Scientist: A leucine stands out on one helix of the target, offering a greasy foothold among polar neighbours. The protein is glycerate kinase from Marivirga, and its partner is a 74-residue minibinder.

Target: MRILIAPDKFKHSLSAEQVCEIIAKRLKQKSKNIEIELLPLADGGEGSAKLIANQQNAKKIDIEVHDPLSRIIEAHYFISNQTAFIEMAVASGLQLLKAKEQNVKKTNTYGTGELILDAIKRGCKHIILCIGGSATSEGGVGMASALGFKFFDHLGHEFIPSAESLENIKSIAKPDKNLLEGIQFDVLTDVNNPLMGENGAVFQYALQKGASPEELEQLDKGMHHLHALILKQFNFDIDTKAGAGAAGGLGGGATFFLNAHLHSGIDYIAELTQLDEKVKWADLIITGEGKLDEQSFKGKVVSGVQKSCKKFNKECLLLVGYNALSEIENLPVVYSLTEIAGNQNEAIKKPQEYLKRAVDLMIKEQDLFNEK

Starting binder: MTVEELGLSKKEIYRTAYEFQQVVYEDEELQEIFFFDPDQLIEEMLQTIIELSEDNPKALKHLNEIIKKVQEAR

A model of the two together, with the target as the first chain:
Amino acid sequence: MRILIAPDKFKHSLSAEQVCEIIAKRLKQKSKNIEIELLPLADGGEGSAKLIANQQNAKKIDIEVHDPLSRIIEAHYFISNQTAFIEMAVASGLQLLKAKEQNVKKTNTYGTGELILDAIKRGCKHIILCIGGSATSEGGVGMASALGFKFFDHLGHEFIPSAESLENIKSIAKPDKNLLEGIQFDVLTDVNNPLMGENGAVFQYALQKGASPEELEQLDKGMHHLHALILKQFNFDIDTKAGAGAAGGLGGGATFFLNAHLHSGIDYIAELTQLDEKVKWADLIITGEGKLDEQSFKGKVVSGVQKSCKKFNKECLLLVGYNALSEIENLPVVYSLTEIAGNQNEAIKKPQEYLKRAVDLMIKEQDLFNEK
Amino acid sequence: MTVEELGLSKKEIYRTAYEFQQVVYEDEELQEIFFFDPDQLIEEMLQTIIELSEDNPKALKHLNEIIKKVQEAR
């Protein structure tokens, strides 16, 4: 029997690699007549660039950059065959900040721009940028500043804008020398929110990044100002693609500043890792994620794997941390760590144990290793 | 329980999630259980808070007090 194990990470619990290893180890303990292929997946969120880079045998590049509060830190990215794999969160991510330092009105993406610039200087012609986990809500202007864009206030003074000062930008100057020419940018996101308004970058995400409820209207006005300015000055609309609000509006900003293509992370990663070919090879596919909910079927790892399994008429089983769904038509068979543990907190505390038990239950209920 | 069943306006959802987050930042025991994802929609963040609080009496007490305070301010 050929088994493909292609899960997402269990967020705040187990990496996609750990999920693969635990499932594979338990399956091998129960049967010796199986072939297992591991394909840890990601959806363009935090951790995605490293996951892709490992699968491409990429070389790690260490570099000093500025963090979201403009402190010098060590960060890294990856290069293989003139392609750079960059995760913005290693330079501009919320995990770099203590809770009391989380101040989205002041944090910036300059360090993300520094990663990109280094990759360009090393001769990369293709940059894959994963934009999950950001600490910022400034539309990518910090990144653009590091790449040579200049921002001027109403007095003609050059400055590097932050979320709170977006409304102070009077004009934008493109860099004199276009170092970005001939470089392909692919930006991966796991969200589809617009740039602005009630469902936009600020109102949906800035609270988790340190904004108080009282600050949200002013920050959203700043994002509207950035949008209007770029449209007026360059005849370019940064709010046309799903996910423009990702990474505090850097998703939309990147379409202008980088001339980037914005992608569903799982769709891009599935193509890059040849998911369809691995599904065709397998007799059974096991996927999963930390929490299964309605969003799981809207551009997440589970939806990408399930789509491929349906395309090739393959059986797909889910192992999940927590199942938040009621009964849904055509849902694959699901095994939940929380259901086995009896509560969510216990499943979070002992995820490896309950994942192993979920594999055992799956083997028994599906009669996977019947010798005949 | 769902966020929808609480009958909170969007502003009240934001306030409730914000106040609970501040409680977590001051309490190491709750920090072991609650993680706030920068990419999570605010309504989903509150739903996660509700779900994790159901198994933690201390968290549930804080959550209920915050919801009551937010509703009284209507």
């Amino acid at each position: 029997m050929r088994i493909l194990i292609a899960p997402d990470k269990f967020k705040h619990s187990l990496s996609a690699e750990q999920v693969c290893e635990i499932i594979a180890k338990r399956l091998k303990q129960k049967s010796k007549n199986i072939e297992i292929e591991l394909l840890p997946l990601a959806d363009g969120g935090e951790g995605s660039a490293k996951l892709i880079a490992n699968q491409q045998n990429a070389k790690k590049i260490d570099i000093e950059v500025h963090d979201p509060l403009s402190r010098i830190i060590e960060a890294h990215y990856f290069i293989s065959n003139q392609t750079a794999f960059i995760e913005m969160a290693v330079a501009s991510g919320l995990q770099l900040l203590k809770a009391k330092e989380q101040n989205v009105k002041k944090t910036n993406t300059y360090g993300t721009g520094e990663l990109i610039l280094d990759a360009i200087k090393r001769g990369c012609k293709h940059i894959i940028l994963c934009i999950g986990g950001s600490a910022t809500s400034e539309g990518g202007v910090g990144m653009a500043s590091a790449l040579g864009f200049k921002f001027f206030d109403h007095l003609g003074h050059e400055f590097i804008p932050s979320a709170e000062s977006l409304e102070n930008i009077k004009s934008i100057a493109k860099p004199d020398k276009n170092l970005l020419e001939g470089i392909q940018f692919d930006v991966l996101t796991d969200v589809n929110n617009p740039l602005m308004g009630e469902n936009g970058a600020v109102f949906q995400y800035a609270l988790q990044k340190g904004a108080s409820p009282e600050e949200l209207e002013q920050l959203d006005k700043g994002m509207h100002h950035l949008h209007a300015l770029i449209l007026k000055q360059f005849n370019f609309d940064i709010d046309t693609k799903a996910g423009a609000g990702a990474a505090g509006g850097l998703g939309g900003g990147a379409t202008f500043f980088l001339n980037a293509h914005l992608h569903s992370g799982i769709d891009y990663i599935a193509e890059l890792t040849q998911l369809d070919e691995k599904v065709k090879w397998a007799d059974l596919i096991i996927t999963g994620e930390g929490k299964l909910d309605e969003q799981s079927f809207k551009g997440k790892v589970v939806s990408g794997v399930q789509k491929s399994c349906k395309k090739f008429n393959k059986e797909c089983l889910l192992l999940v941390g927590y199942n938040a769904l009621s009964e849904i038509e055509n849902l694959p068979v699901v095994y939940s760590l929380t259901e086995i543990a009896g509560n969510q907190n216990e499943a979070i505390k002992k995820p490896q144990e309950y994942l192993k038990r979920a594999v055992d239950l799956m083997i028994k209920e599906q009669d996977l290793f019947n010798e005949k | 329980m769902t966020v929808e069943e609480l009958g909170l306006s969007k502003k009240e959802i934001y306030r409730t999630a914000y106040e609970f987050q501040q409680v977590v930042y001051e309490d190491e025991e709750l920090q072991e259980i609650f993680f706030f994802d920068p990419d999570q929609l605010i309504e989903e963040m509150l739903q996660t808070i509700i779900e994790l609080s159901e198994d933690n009496p201390k968290a549930l007490k804080h959550l209920n007090e915050i919801i009551k305070k937010v509703q009284e301010a209507r």

How do they fit together?

Colleague: Every structure and binding outcome here is computed, not measured. That leucine is the target's L207, touched by Y18 on the binder's first helix and I42 on its third. A binder loop around positions 35 to 41 runs across the site, while E51 and D55 reach the target's K291 and N343. Each mutant is compared with the working design, the best so far, which begins as the starting binder.

Scientist: What is the net effect of L41F/E51V on binding?

Colleague: A large predicted loss. The binder's loop residue L41 lies against the target's Q204 and Y205, while E51, on helix 3, forms a salt bridge with K291 and rests on Y322. Neither replacement keeps a steady contact, and the binder's D55 slips off N343. Phenylalanine may be too bulky, and valine cannot pair with lysine, but either substitution could be responsible.

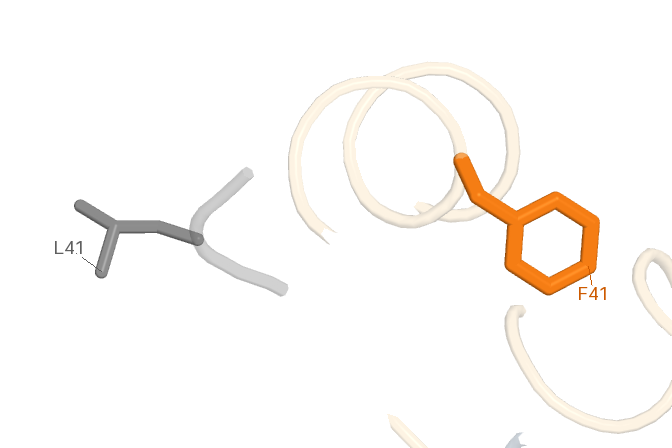
Close-up of L41F with the old binder laid onto the new pose and no target residues drawn; throughout, old side chains are gray, new ones orange and target residues blue. Dashes in these pictures mark polar contacts in a single prediction; only those that persist from model to model count as bonds in the text.

Scientist: Would Q21Y tighten or loosen the grip?

Colleague: Loosen it greatly, the prediction says. Q21, on helix 1, only grazes the target's L207 and Q208. Tyrosine finds no lasting partner, and the backbone hydrogen bond between the binder's I42 and the target's Q204 disappears. Perhaps the ring shifts how the binder sits.

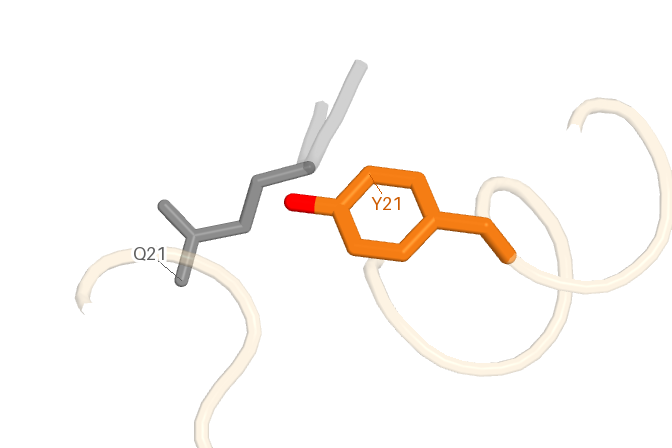
Close-up of Q21Y with the old binder laid onto the new pose and no target residues drawn.

Scientist: I suspect the I33Q mutant binds more poorly than the working design. Does it?

Colleague: No, predicted binding is comparable. I33, on helix 2, just brushes the target's N345, and glutamine forms a hydrogen bond with it. That bond may merely replace the ones both amides would make with water. I33 stays.

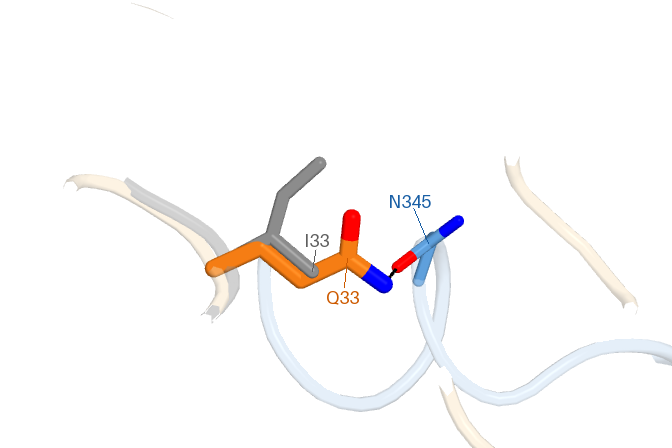
Close-up of I33Q with the target's N345.

Scientist: Is P38V an upgrade or a downgrade?

Colleague: A steep downgrade in predicted binding. The binder's P38 nestles against the target's L94, G133 and K209, and with valine no reliable pose emerges. Proline restricts the backbone, so it plausibly shapes the loop as well as filling this spot.

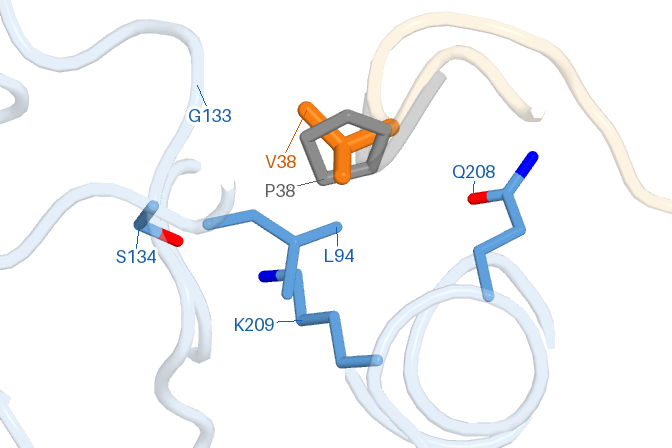
Close-up of P38V with the target's L94, G133, S134, Q208 and K209.

Scientist: What does Q21V do to binding overall?

Colleague: It brings a large predicted loss. Glutamine's light touch on the target's L207 and Q208 gives way to a complex that cannot be placed with confidence. Since both a large ring and a small branched side chain fare badly, size alone is an unlikely explanation. The flexible, polar glutamine may matter more than its sparse contacts suggest.

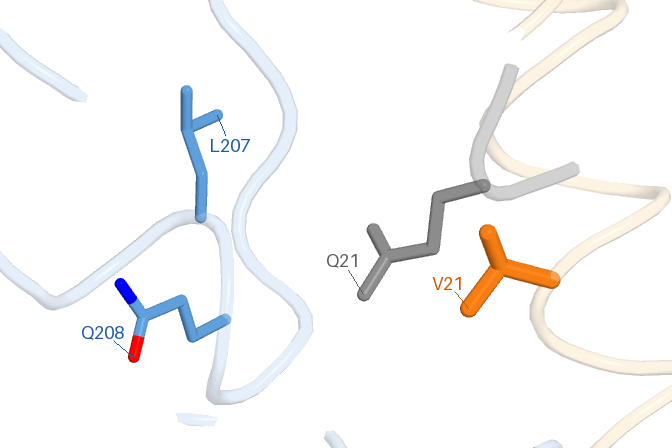
Close-up of Q21V with the target's L207 and Q208.

Scientist: And does E44L make the grip tighter or looser?

Colleague: Far looser, as modelled. E44, on helix 3, hardly meets the target's Q295, yet the leucine mutant has no trustworthy pose. The substitution removes a charge and adds a greasy surface, but the contacts do not explain so large an effect.

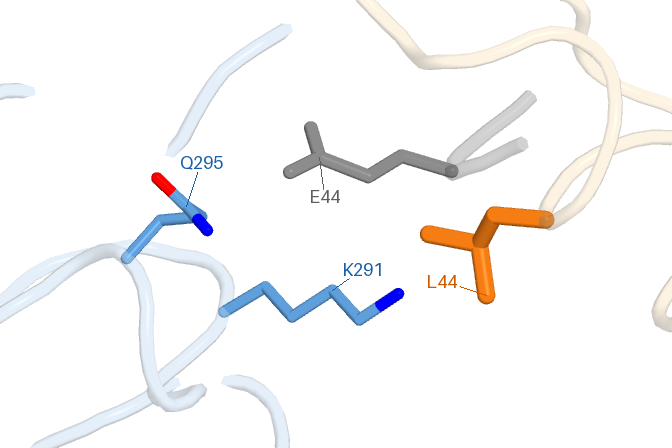
Close-up of E44L with the target's K291 and Q295.

Scientist: Is it true that F35L/E51A binds more poorly than the working design?

Colleague: Yes, it is predicted to bind much more poorly. In the binder's loop, F35 rests on the target's H12, which leucine scarcely reaches. Alanine at 51 gives up K291 and Y322 and only skims N345 and I348. Elsewhere, the hydrogen bonds from the binder's I42 to Q204 and from D55 to Q344 go, and its E44 ends up near the target's like-charged D293. Both mutants lacking E51 do badly, which hints that its salt bridge matters, but each carries a second substitution.

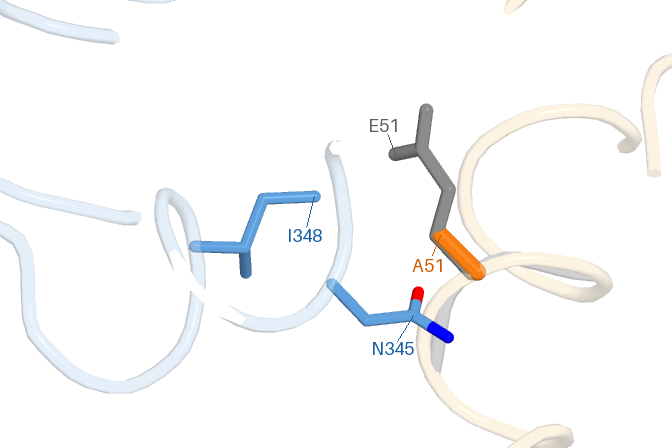
Close-up of E51A with the target's N345 and I348, the old binder laid onto the new pose.

Scientist: Does R15N count as an upgrade or a downgrade?

Colleague: A major downgrade, by prediction. R15, on helix 1, lies along the target's P213 and forms a salt bridge with E214. Asparagine is short and neutral, so it loses the bridge and barely reaches the proline. The binder's D37, L52 and D55 also lose packing, suggesting that the arginine helps hold the whole binder in position.

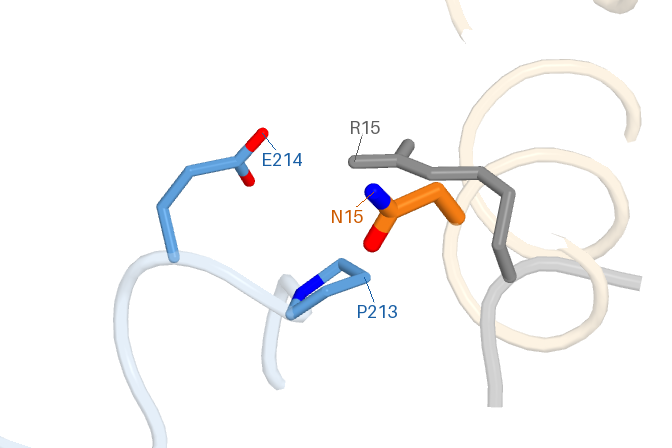
Close-up of R15N with the target's P213 and E214.

Scientist: What is the net result of D39H/D55S?

Colleague: A heavy loss in predicted binding. The binder's D39 sits against the target's G132 and hydrogen-bonds to the backbone of G133, while D55, on helix 3, touches N343 and bonds to the backbone of Q344. The mutant has no dependable pose. Replacing D39 removes a charge close to the target's D190, but any relief is probably outweighed by disturbing these backbone anchors. The two effects cannot be separated.

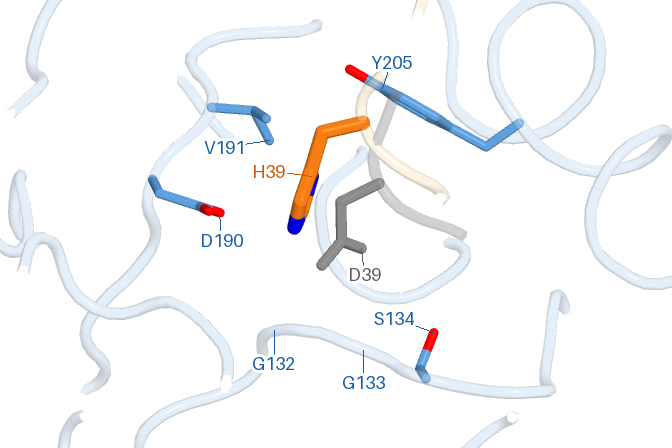
Close-up of D39H with the target's G132, G133, S134, D190, V191 and Y205.

Scientist: Would Y14L tighten or loosen the hold on the target?

Colleague: Tighten it, according to the prediction. Y14, on helix 1, packs against the target's F203 and L216. Leucine keeps L216 and trades F203 for L207, and the backbone of the binder's E51 gains a hydrogen bond to Q344. A compact aliphatic side chain seems to fit between the two target leucines better than a ring. This mutant becomes the working design.

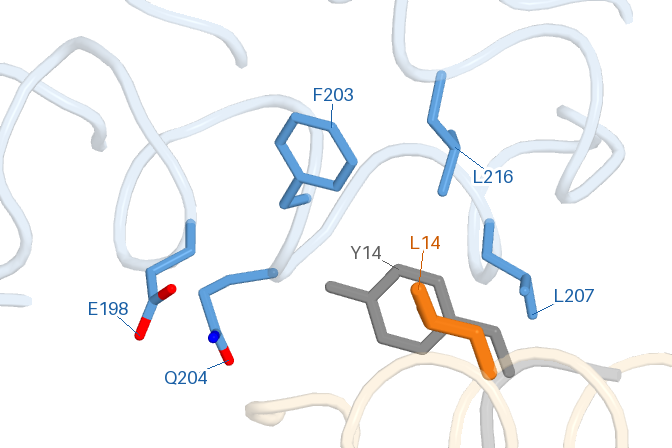
Close-up of Y14L with the target's E198, F203, Q204, L207 and L216.

Scientist: Am I right that adding L41E/I42V weakens binding?

Colleague: No, it is predicted to bind more strongly. Glutamate at 41 keeps leucine's packing on the target's Q204 and Y205 and adds a hydrogen bond to N193. Valine at 42 sheds isoleucine's packing on Q204 and L207 but retains the backbone bond to Q204. The binder's M45 now meets L207, and Q21 bonds to that residue's backbone. Position 41 may suit a flexible chain with a polar tip, which phenylalanine lacks, though neither substitution is tested alone. Both join Y14L in the working design.

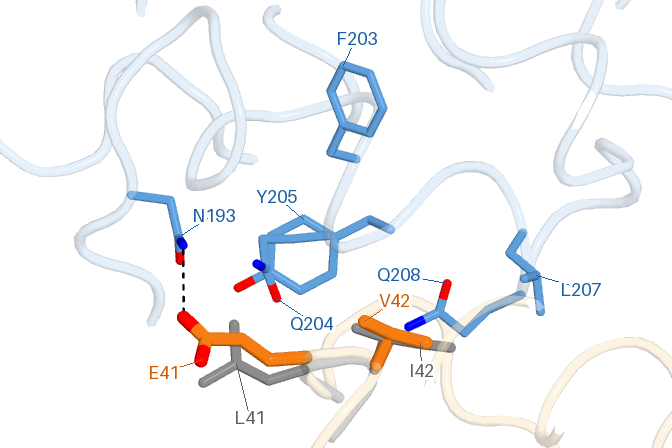
Close-up of L41E/I42V with the target's N193, F203, Q204, Y205, L207 and Q208.

Scientist: Is Y18W/L52I a step up or a step down?

Colleague: Neither, a sideways move in predicted binding. Tryptophan at 18 covers the same target residues as tyrosine: L207, S212 and P213. On helix 3, position 52 swaps packing on Q344 for packing on I348 and a hydrogen bond from its backbone to N345, while the binder's M45 loses L207. Gains and losses may cancel, and the working design is unchanged.

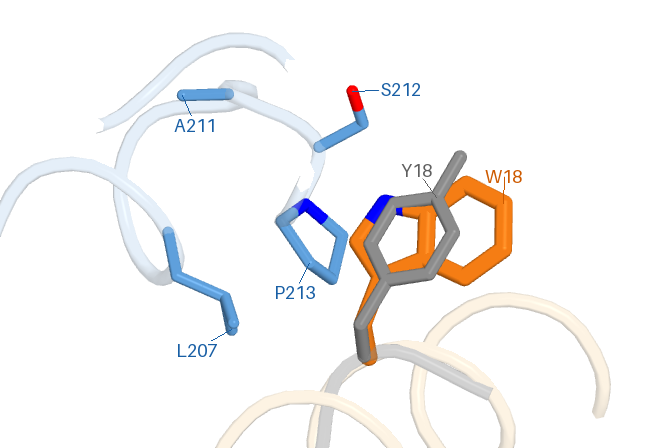
Close-up of Y18W with the target's L207, A211, S212 and P213.

Scientist: What net effect does F35H have?

Colleague: Essentially none is predicted. Histidine rests on the target's H12 as phenylalanine does, although the binder's Q21 loses its bond to L207. Either flat ring maintains the contact that leucine barely makes, so shape may count for more than greasiness here. F35 stays.

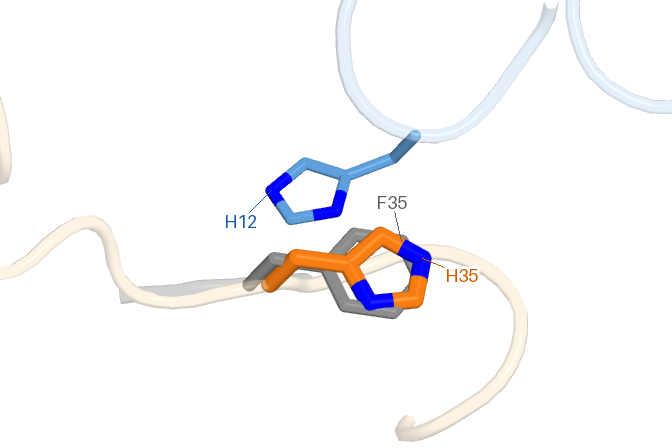
Close-up of F35H with the target's H12.

Scientist: Which design comes out best, then?

Colleague: The Y14L/L41E/I42V mutant, which has a confidently modelled interface and is predicted to bind better than the starting binder.

Its sequence: MTVEELGLSKKEILRTAYEFQQVVYEDEELQEIFFFDPDQEVEEMLQTIIELSEDNPKALKHLNEIIKKVQEAR

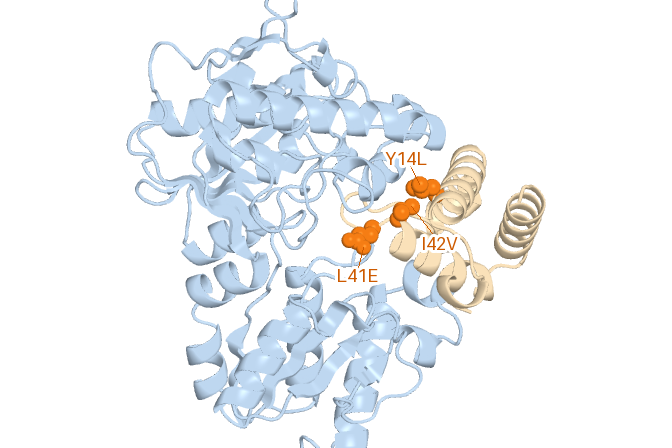
The whole final complex, with the target pale blue, the binder pale orange and side chains that differ from the start shown as orange spheres.

Scientist: So what does this target want from a binder?

Colleague: The predictions favor a nonpolar cover for the target's L207, L216 and P213, with leucine at binder position 14, an aromatic ring at 18 and methionine at 45. Around it they favor arginine at 15 for the target's E214 and, less certainly, glutamate at 51 for K291. In the loop, they point to a ring at 35, proline at 38, and glutamate at 41 paired with valine at 42, whose backbone bonds to the target's Q204. The aspartates at 39 and 55 are best kept, though they are only tested together.

They argue against shortening R15, replacing P38, or making the binder's Q21 or E44 more hydrophobic just because their contacts look slight. And as I33Q shows, an extra hydrogen bond need not improve predicted binding.